# Changing a nanobody's loops against a putative Se/S carrier domain

The nanobody covers a patch of target made from one face of a helix, the end of a second helix and the loop that follows it. The target is a putative Se/S carrier protein-like domain-containing protein from Clostridia, and the sequence may be just one domain of it. All structures and binding outcomes here are computed predictions, not assay measurements.

Target: MEKYYLITFENSSGAMKTERYLKAQNFRLAVMPTPTYITKSCGISIRVEEEQGEKVKQLLERGETIYKNLYKKEENEMRKIL

Starting nanobody: QVQLVESGGGLVQAGGSLRLSCAVSGRTFGLAVLGWFRQAPGKEREFVAGINWFIDKTYVADSAKGRFTISRDNAKNSVYLQMDSLKPEDTALYYCAASELPLRRSEMRAENFDYWGQGTQVTVSS

Here is the predicted structure of the unmutated complex.
Amino acid sequence: MEKYYLITFENSSGAMKTERYLKAQNFRLAVMPTPTYITKSCGISIRVEEEQGEKVKQLLERGETIYKNLYKKEENEMRKIL
Amino acid sequence: QVQLVESGGGLVQAGGSLRLSCAVSGRTFGLAVLGWFRQAPGKEREFVAGINWFIDKTYVADSAKGRFTISRDNAKNSVYLQMDSLKPEDTALYYCAASELPLRRSEMRAENFDYWGQGTQVTVSS
């Protein structure tokens, strides 16, 4: 079971800004559709590798970036952590 | 790989206005905050104003509040400092600066900025 972190967004603009920034900061990430069990509407999310999860969590906790929530995927569960 | 070039400084009478510009080039996608600092002779660099690129939030030092406005032009990759109601104590070398970290207001100090311009002189006469 693959473990990772997922950043969700209110709109595509915030997602694109964040994606560009994180890439420039050498995060290993992938843009993906937000899973439908998190939202009924189609959305864009950023998947970040597990080993960088604490770094991205600390960045988001600063409250100076755009995002809606941060989730952690473990085995068969997606747990909201921010 | 990030270059900051200031312009718009000069001599102005007290009560006047100036608009400083900072042209930003290079790897700009990794930047999170741009700001202006100033340094008067014999003093330390002090924060004047900053702008967060993510949430479009601006920060203005108490000494400049109500008089200075920071803004950005994404098409020109530029940041501006509009300085109104200038006073002689605003006389200083003004620096554009940038940080890769999305700084909070309490973190707007010179040591937290990664890139610096060469500065543009502002002189306000009585």

Numbering runs sequentially along each chain and follows no antibody scheme. On the target, the first helix presents K17, T18, R20, Y21, A24 and Q25. The second presents L59, E61 and R62, and the loop adds E64, T65 and I66.

The binder's CDR1 lies against the first helix, CDR2 bridges that helix and the loop, and CDR3 reaches from target Y21 and Q25 to R62. Each variant makes one change to the parent, the best design up to that point.

## F29→R

With F29→R in CDR1, computed binding stays about level, and the parent is kept. Binder F29 packs against target R20, whereas the arginine only grazes R20, Y21 and A24. Elsewhere, binder R72 comes near the like-charged target K17. Close aromatic packing at position 29 appears dispensable.

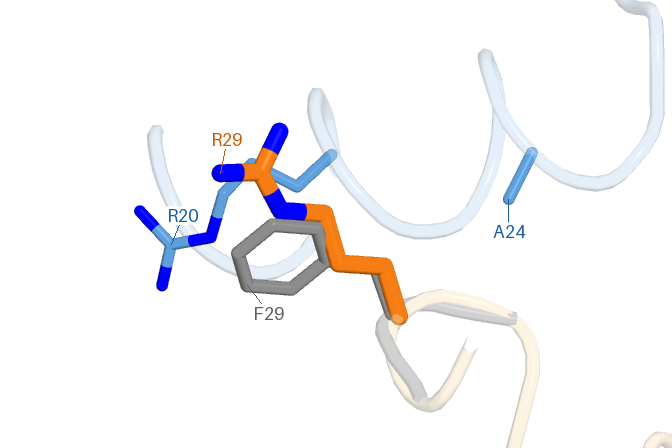
F29→R near target R20 and A24, with the old side chain gray, the new one orange and target residues blue. In every panel, a dashed line is a polar contact in that particular model; a bond that most other predictions lack is treated as absent in the text.

## E100→D

The CDR3 change E100→D comes out behind in the prediction and is dropped. Binder E100 hydrogen-bonds to target Q25 and, through its backbone, to Y21. Aspartate keeps the backbone bond but loses Q25, and binder R72 again approaches target K17. The charge is the same, so the shorter reach is the likely problem.

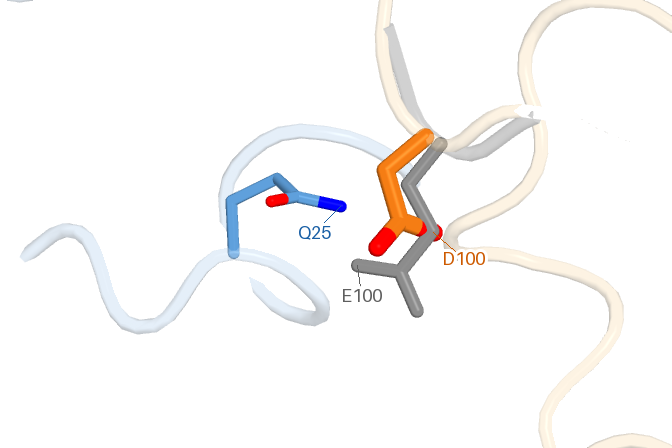
E100→D with target Q25.

## N52→S

Computed binding goes down sharply with N52→S in CDR2, so asparagine stays. Binder N52 hydrogen-bonds to both the backbone and the side chain of target E64. The variant has no reliable modelled pose. A short hydroxyl probably cannot span the partners that the amide serves together.

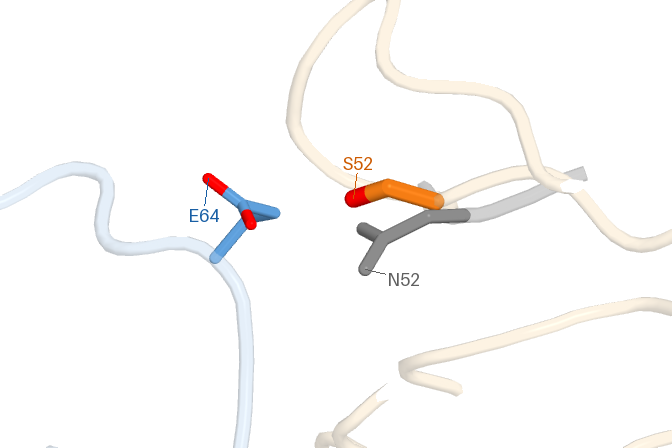
N52→S with target E64.

## L101→D

L101→D in CDR3 is predicted to be very harmful and is discarded. Binder L101 rests against target R62, and without it the complex cannot be modelled with confidence. An acid might seem a natural partner for arginine, but this position probably needs nonpolar contact with the arginine's long side chain.

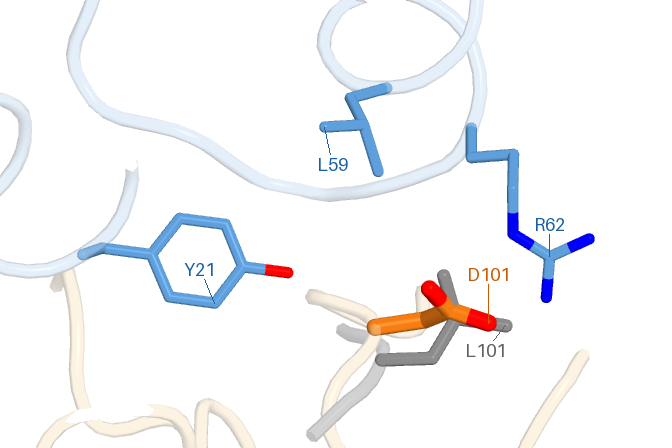
L101→D among target Y21, L59 and R62.

## P102→T

The prediction puts P102→T, also in CDR3, far behind the parent. Binder P102 nestles against target L59, E64 and T65 while its backbone hydrogen-bonds to R62. Threonine leaves the binder's placement uncertain. The proline ring plausibly both fills this spot and holds the backbone in shape, and it is retained.

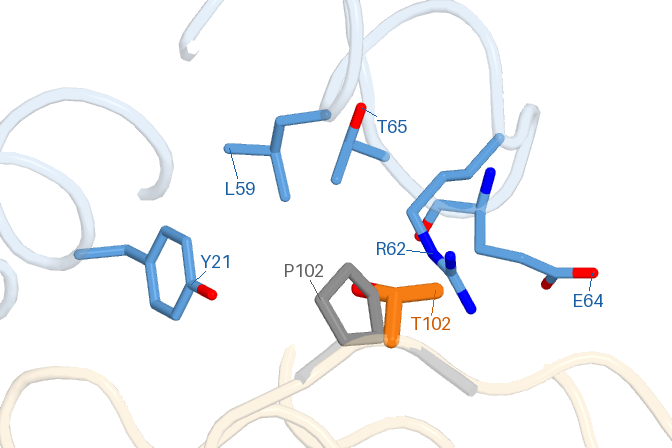
P102→T laid onto the parent's pose, with target Y21, L59, R62, E64 and T65.

## F29→I

Computed binding goes down with F29→I, which is not kept. Isoleucine packs against target R20 just as phenylalanine does, so the contacts do not explain the loss. Since arginine is tolerated here, hydrophobicity is unlikely to be the deciding property. Branching close to the backbone may suit CDR1 poorly.

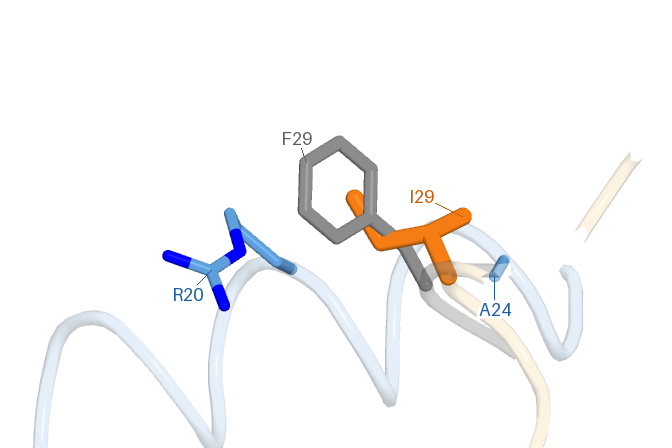
F29→I beside target R20 and A24.

## W53→T

W53→T in CDR2 comes out ahead in the prediction and becomes the parent. Binder residue 53 hydrogen-bonds to target K17 through its backbone both before and after, so the contacts leave the gain unexplained. The tryptophan ring makes no steady target contact, and a compact side chain may simply let the loop settle better.

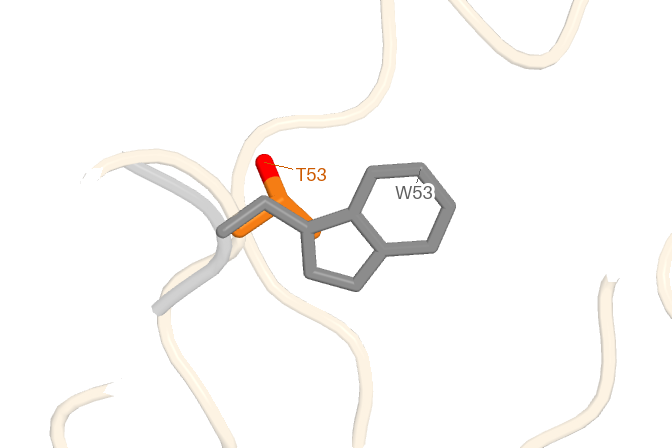
W53→T, with no target residue close enough to be drawn.

## T53→Q

T53→Q is predicted to be harmful, and threonine remains. The backbone bond to target K17 survives. Binder I55 even gains packing against target E64, and binder K57 forms a salt bridge with it. Added contacts evidently do not guarantee a better prediction. With both glutamine and tryptophan behind threonine, position 53 seems to favor a small residue.

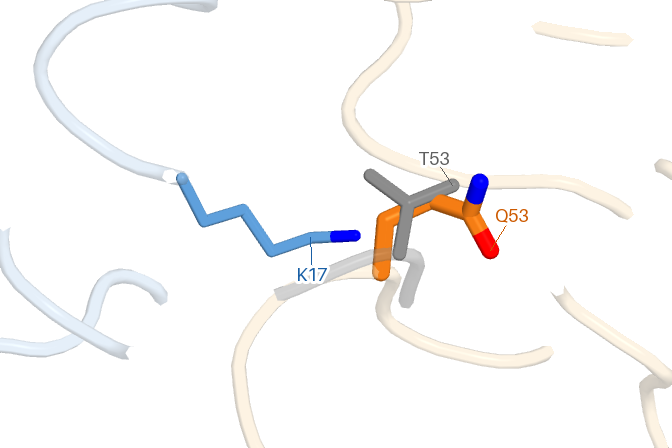
T53→Q with target K17.

## E107→M

With E107→M in CDR3, computed binding falls steeply, and the change is set aside. Binder E107 forms a salt bridge with target R62, which neutral methionine cannot do, and no dependable pose emerges. The acid may matter all the more because binder R104 puts another positive charge near R62.

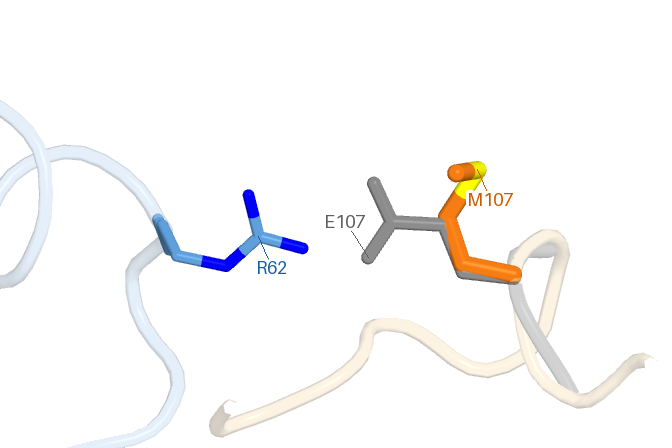
E107→M laid onto the parent's pose, with target R62.

## G30→A

Computed binding goes up with G30→A in CDR1, and this variant is the new parent, carrying T53 as well. The backbone hydrogen bond from binder residue 30 to target Q25 is unchanged, and no new contact accounts for the gain. Alanine allows fewer backbone shapes than glycine, so it may steady the loop against the helix.

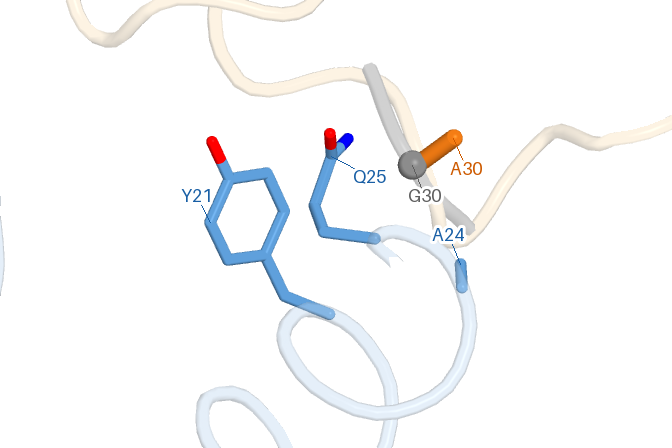
G30→A beside target Y21, A24 and Q25.

## F54→L

F54→L in CDR2 is predicted to be roughly neutral, so the parent stands. Binder F54 packs against target K17, Y21, T65 and I66, while leucine keeps only Y21.

The neighboring contacts shift too. Binder T53 loses its hydrogen bond to target K17, binder D56 gains a salt bridge to that lysine, and binder I55 now packs against target E64 and T65. These gains may make up for the smaller side chain.

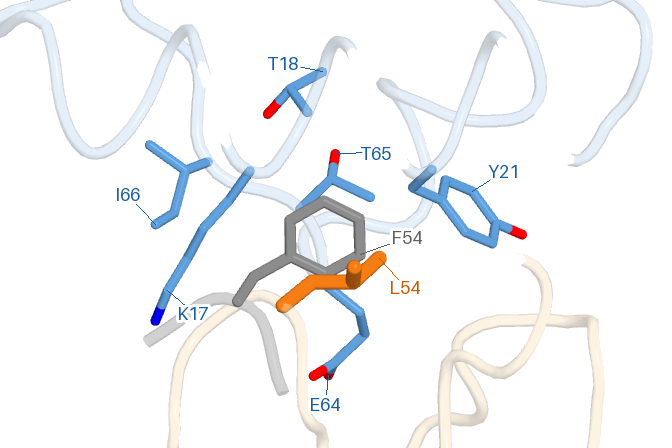
F54→L among target K17, T18, Y21, E64, T65 and I66.

## I55→T

The CDR2 change I55→T is predicted to be helpful and joins A30 and T53 in the parent. Both side chains pack against target I66, so the contacts offer no clear cause. Threonine keeps the branched shape but is smaller and more polar, which may suit a position partly open to water.

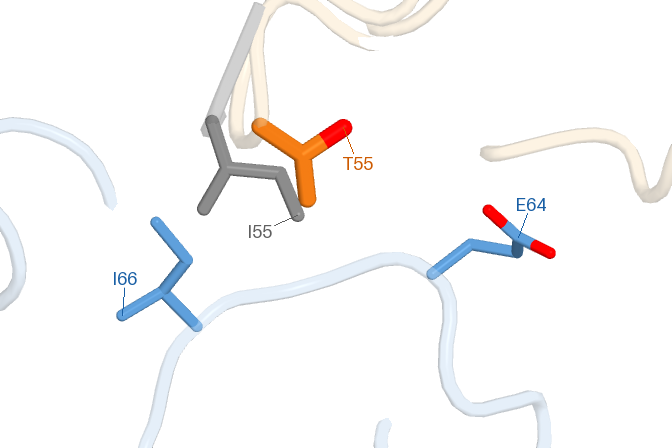
I55→T beside target E64 and I66.

## F54→G

F54→G comes out far behind in the prediction and is rejected. In this parent, binder F54 packs against target K17, Y21 and T65. Glycine removes the side chain altogether, and the binder has no convincing placement. Unlike leucine, it offers nothing to cover Y21, and it may also loosen CDR2.

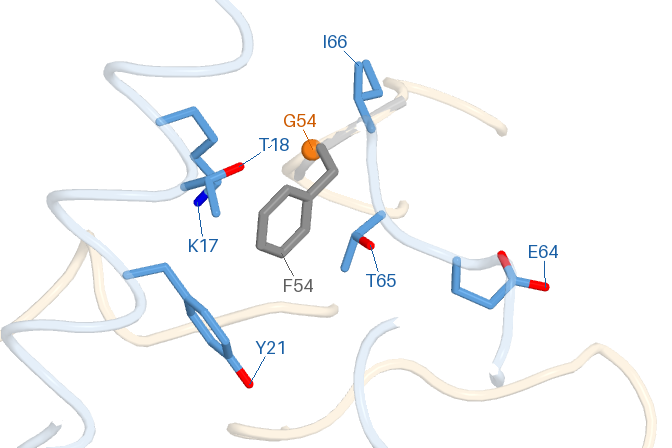
F54→G laid onto the parent's pose, with target K17, T18, Y21, E64, T65 and I66.

## A110→P

A110→P in CDR3 is predicted to be harmless but brings no clear gain, so alanine stays. Neither residue keeps a steady contact with the target. This part of the binder's loop apparently accepts a more rigid backbone without much effect on the interface.

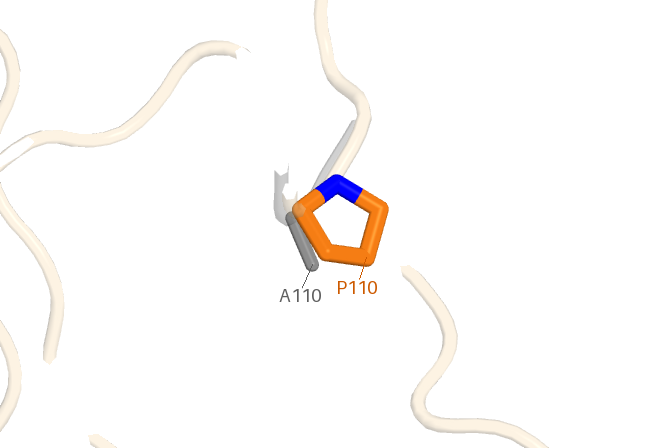
A110→P, with no target residue near enough to be drawn.

## Y59→R

Computed binding hardly moves with Y59→R in CDR2, and the change is not carried forward. Binder Y59 hydrogen-bonds to target E64, and arginine replaces that bond with a salt bridge. Either long hydrogen-bond donor seems to serve, perhaps because the cost of pulling charged groups from water offsets their attraction.

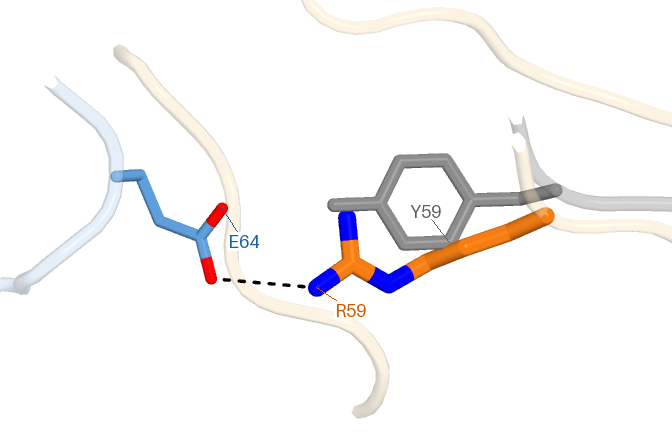
Y59→R with target E64.

## P102→D

P102→D sends computed binding far down, leaving the parent in place. Binder P102 still packs against target L59, E64 and T65 and bonds to R62 through its backbone, but the aspartate variant yields no trustworthy pose. A charge between L59 and the acidic E64 is probably unwelcome, although the threonine result suggests that losing the ring is costly in itself.

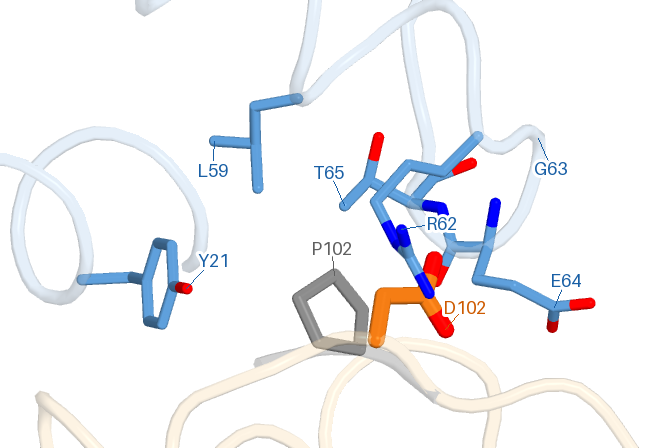
P102→D laid onto the parent's pose, with target Y21, L59, R62, G63, E64 and T65.

## R104→D

In CDR3, R104→D is predicted to be severely harmful and is not adopted. Binder R104 packs against target R62 despite their like charges. Reversing the charge looks attractive, yet the modelled complex becomes unreliable. Arginines can stack on one another, and a short aspartate would probably lose that packing while adding negative charge near target E61 and E64.

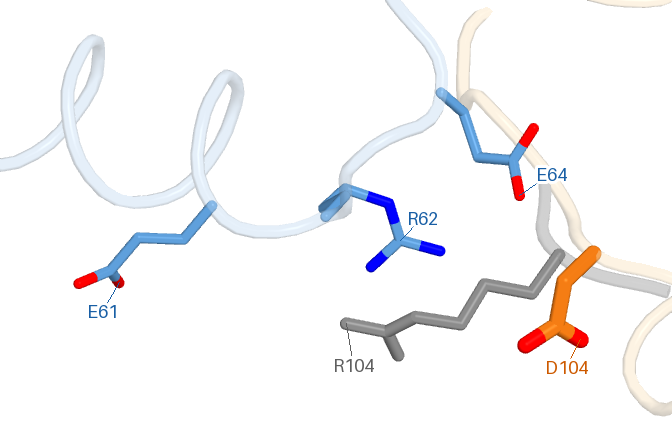
R104→D laid onto the parent's pose, with target E61, R62 and E64.

## F54→S

The prediction places F54→S well behind the parent, which keeps its phenylalanine. The ring lies against target K17, Y21 and T65, and with serine no pose is well supported. Serine is less flexible than glycine, so their shared loss points toward missing nonpolar bulk, which leucine still supplies.

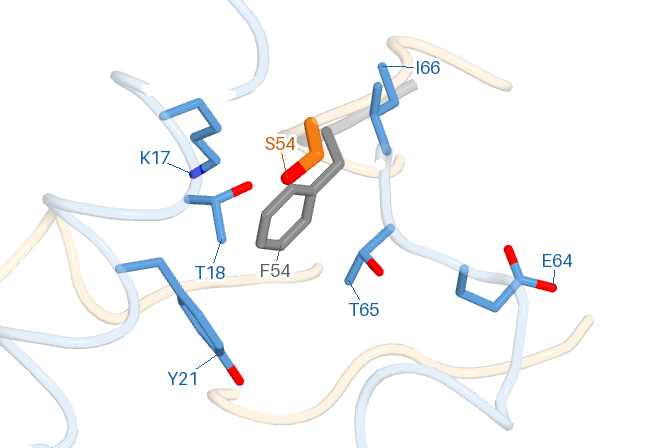
F54→S laid onto the parent's pose, with target K17, T18, Y21, E64, T65 and I66.

## P102→N

Computed binding goes down heavily with P102→N, and proline stays. The binder again lacks a credible pose once the ring against target L59, E64 and T65 is gone. Neutral asparagine fares like aspartate and threonine, so charge alone is not the explanation. All are polar and less constrained than proline, so packing and rigidity cannot be separated.

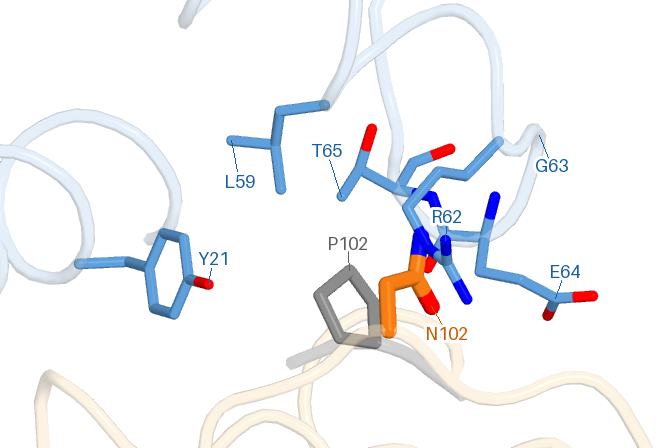
P102→N laid onto the parent's pose, with target Y21, L59, R62, G63, E64 and T65.

## The resulting design

The best design combines G30→A, W53→T and I55→T. It comes out far ahead of the start in the prediction, with a confidently modelled interface.

Final nanobody: QVQLVESGGGLVQAGGSLRLSCAVSGRTFALAVLGWFRQAPGKEREFVAGINTFTDKTYVADSAKGRFTISRDNAKNSVYLQMDSLKPEDTALYYCAASELPLRRSEMRAENFDYWGQGTQVTVSS

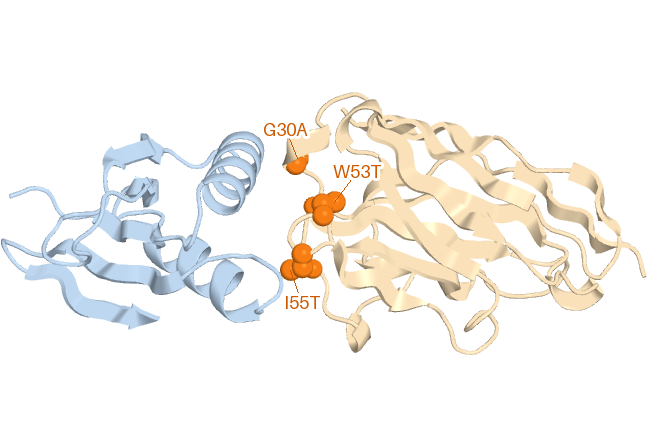
The whole final complex, with the target pale blue, the binder pale orange and the side chains that differ from the start as orange spheres.

## What this target wants from a binder

The predictions favor preserving the CDR3 residues around target R62. Binder L101 offers it a nonpolar surface, R104 packs against it and E107 supplies a salt bridge. P102 bonds to it through the backbone and sets its ring against target L59, E64 and T65.

Target E64 is predicted to need the amide of binder N52, while binder position 59 can donate to it from tyrosine or arginine. Around target Y21, the predictions favor a bulky nonpolar residue at binder position 54, phenylalanine or leucine. Target Q25 is best reached by a full-length glutamate at binder position 100.

The computed gains come from subtler features that largely preserve the contacts: alanine at binder position 30 and threonine at 53 and 55. The predictions argue against isoleucine at 29, large residues at 53, tiny ones at 54, polar replacements for P102 and removing the charge at 107. They also disfavor aspartate at 101 or 104, however inviting the positive charge of target R62 looks.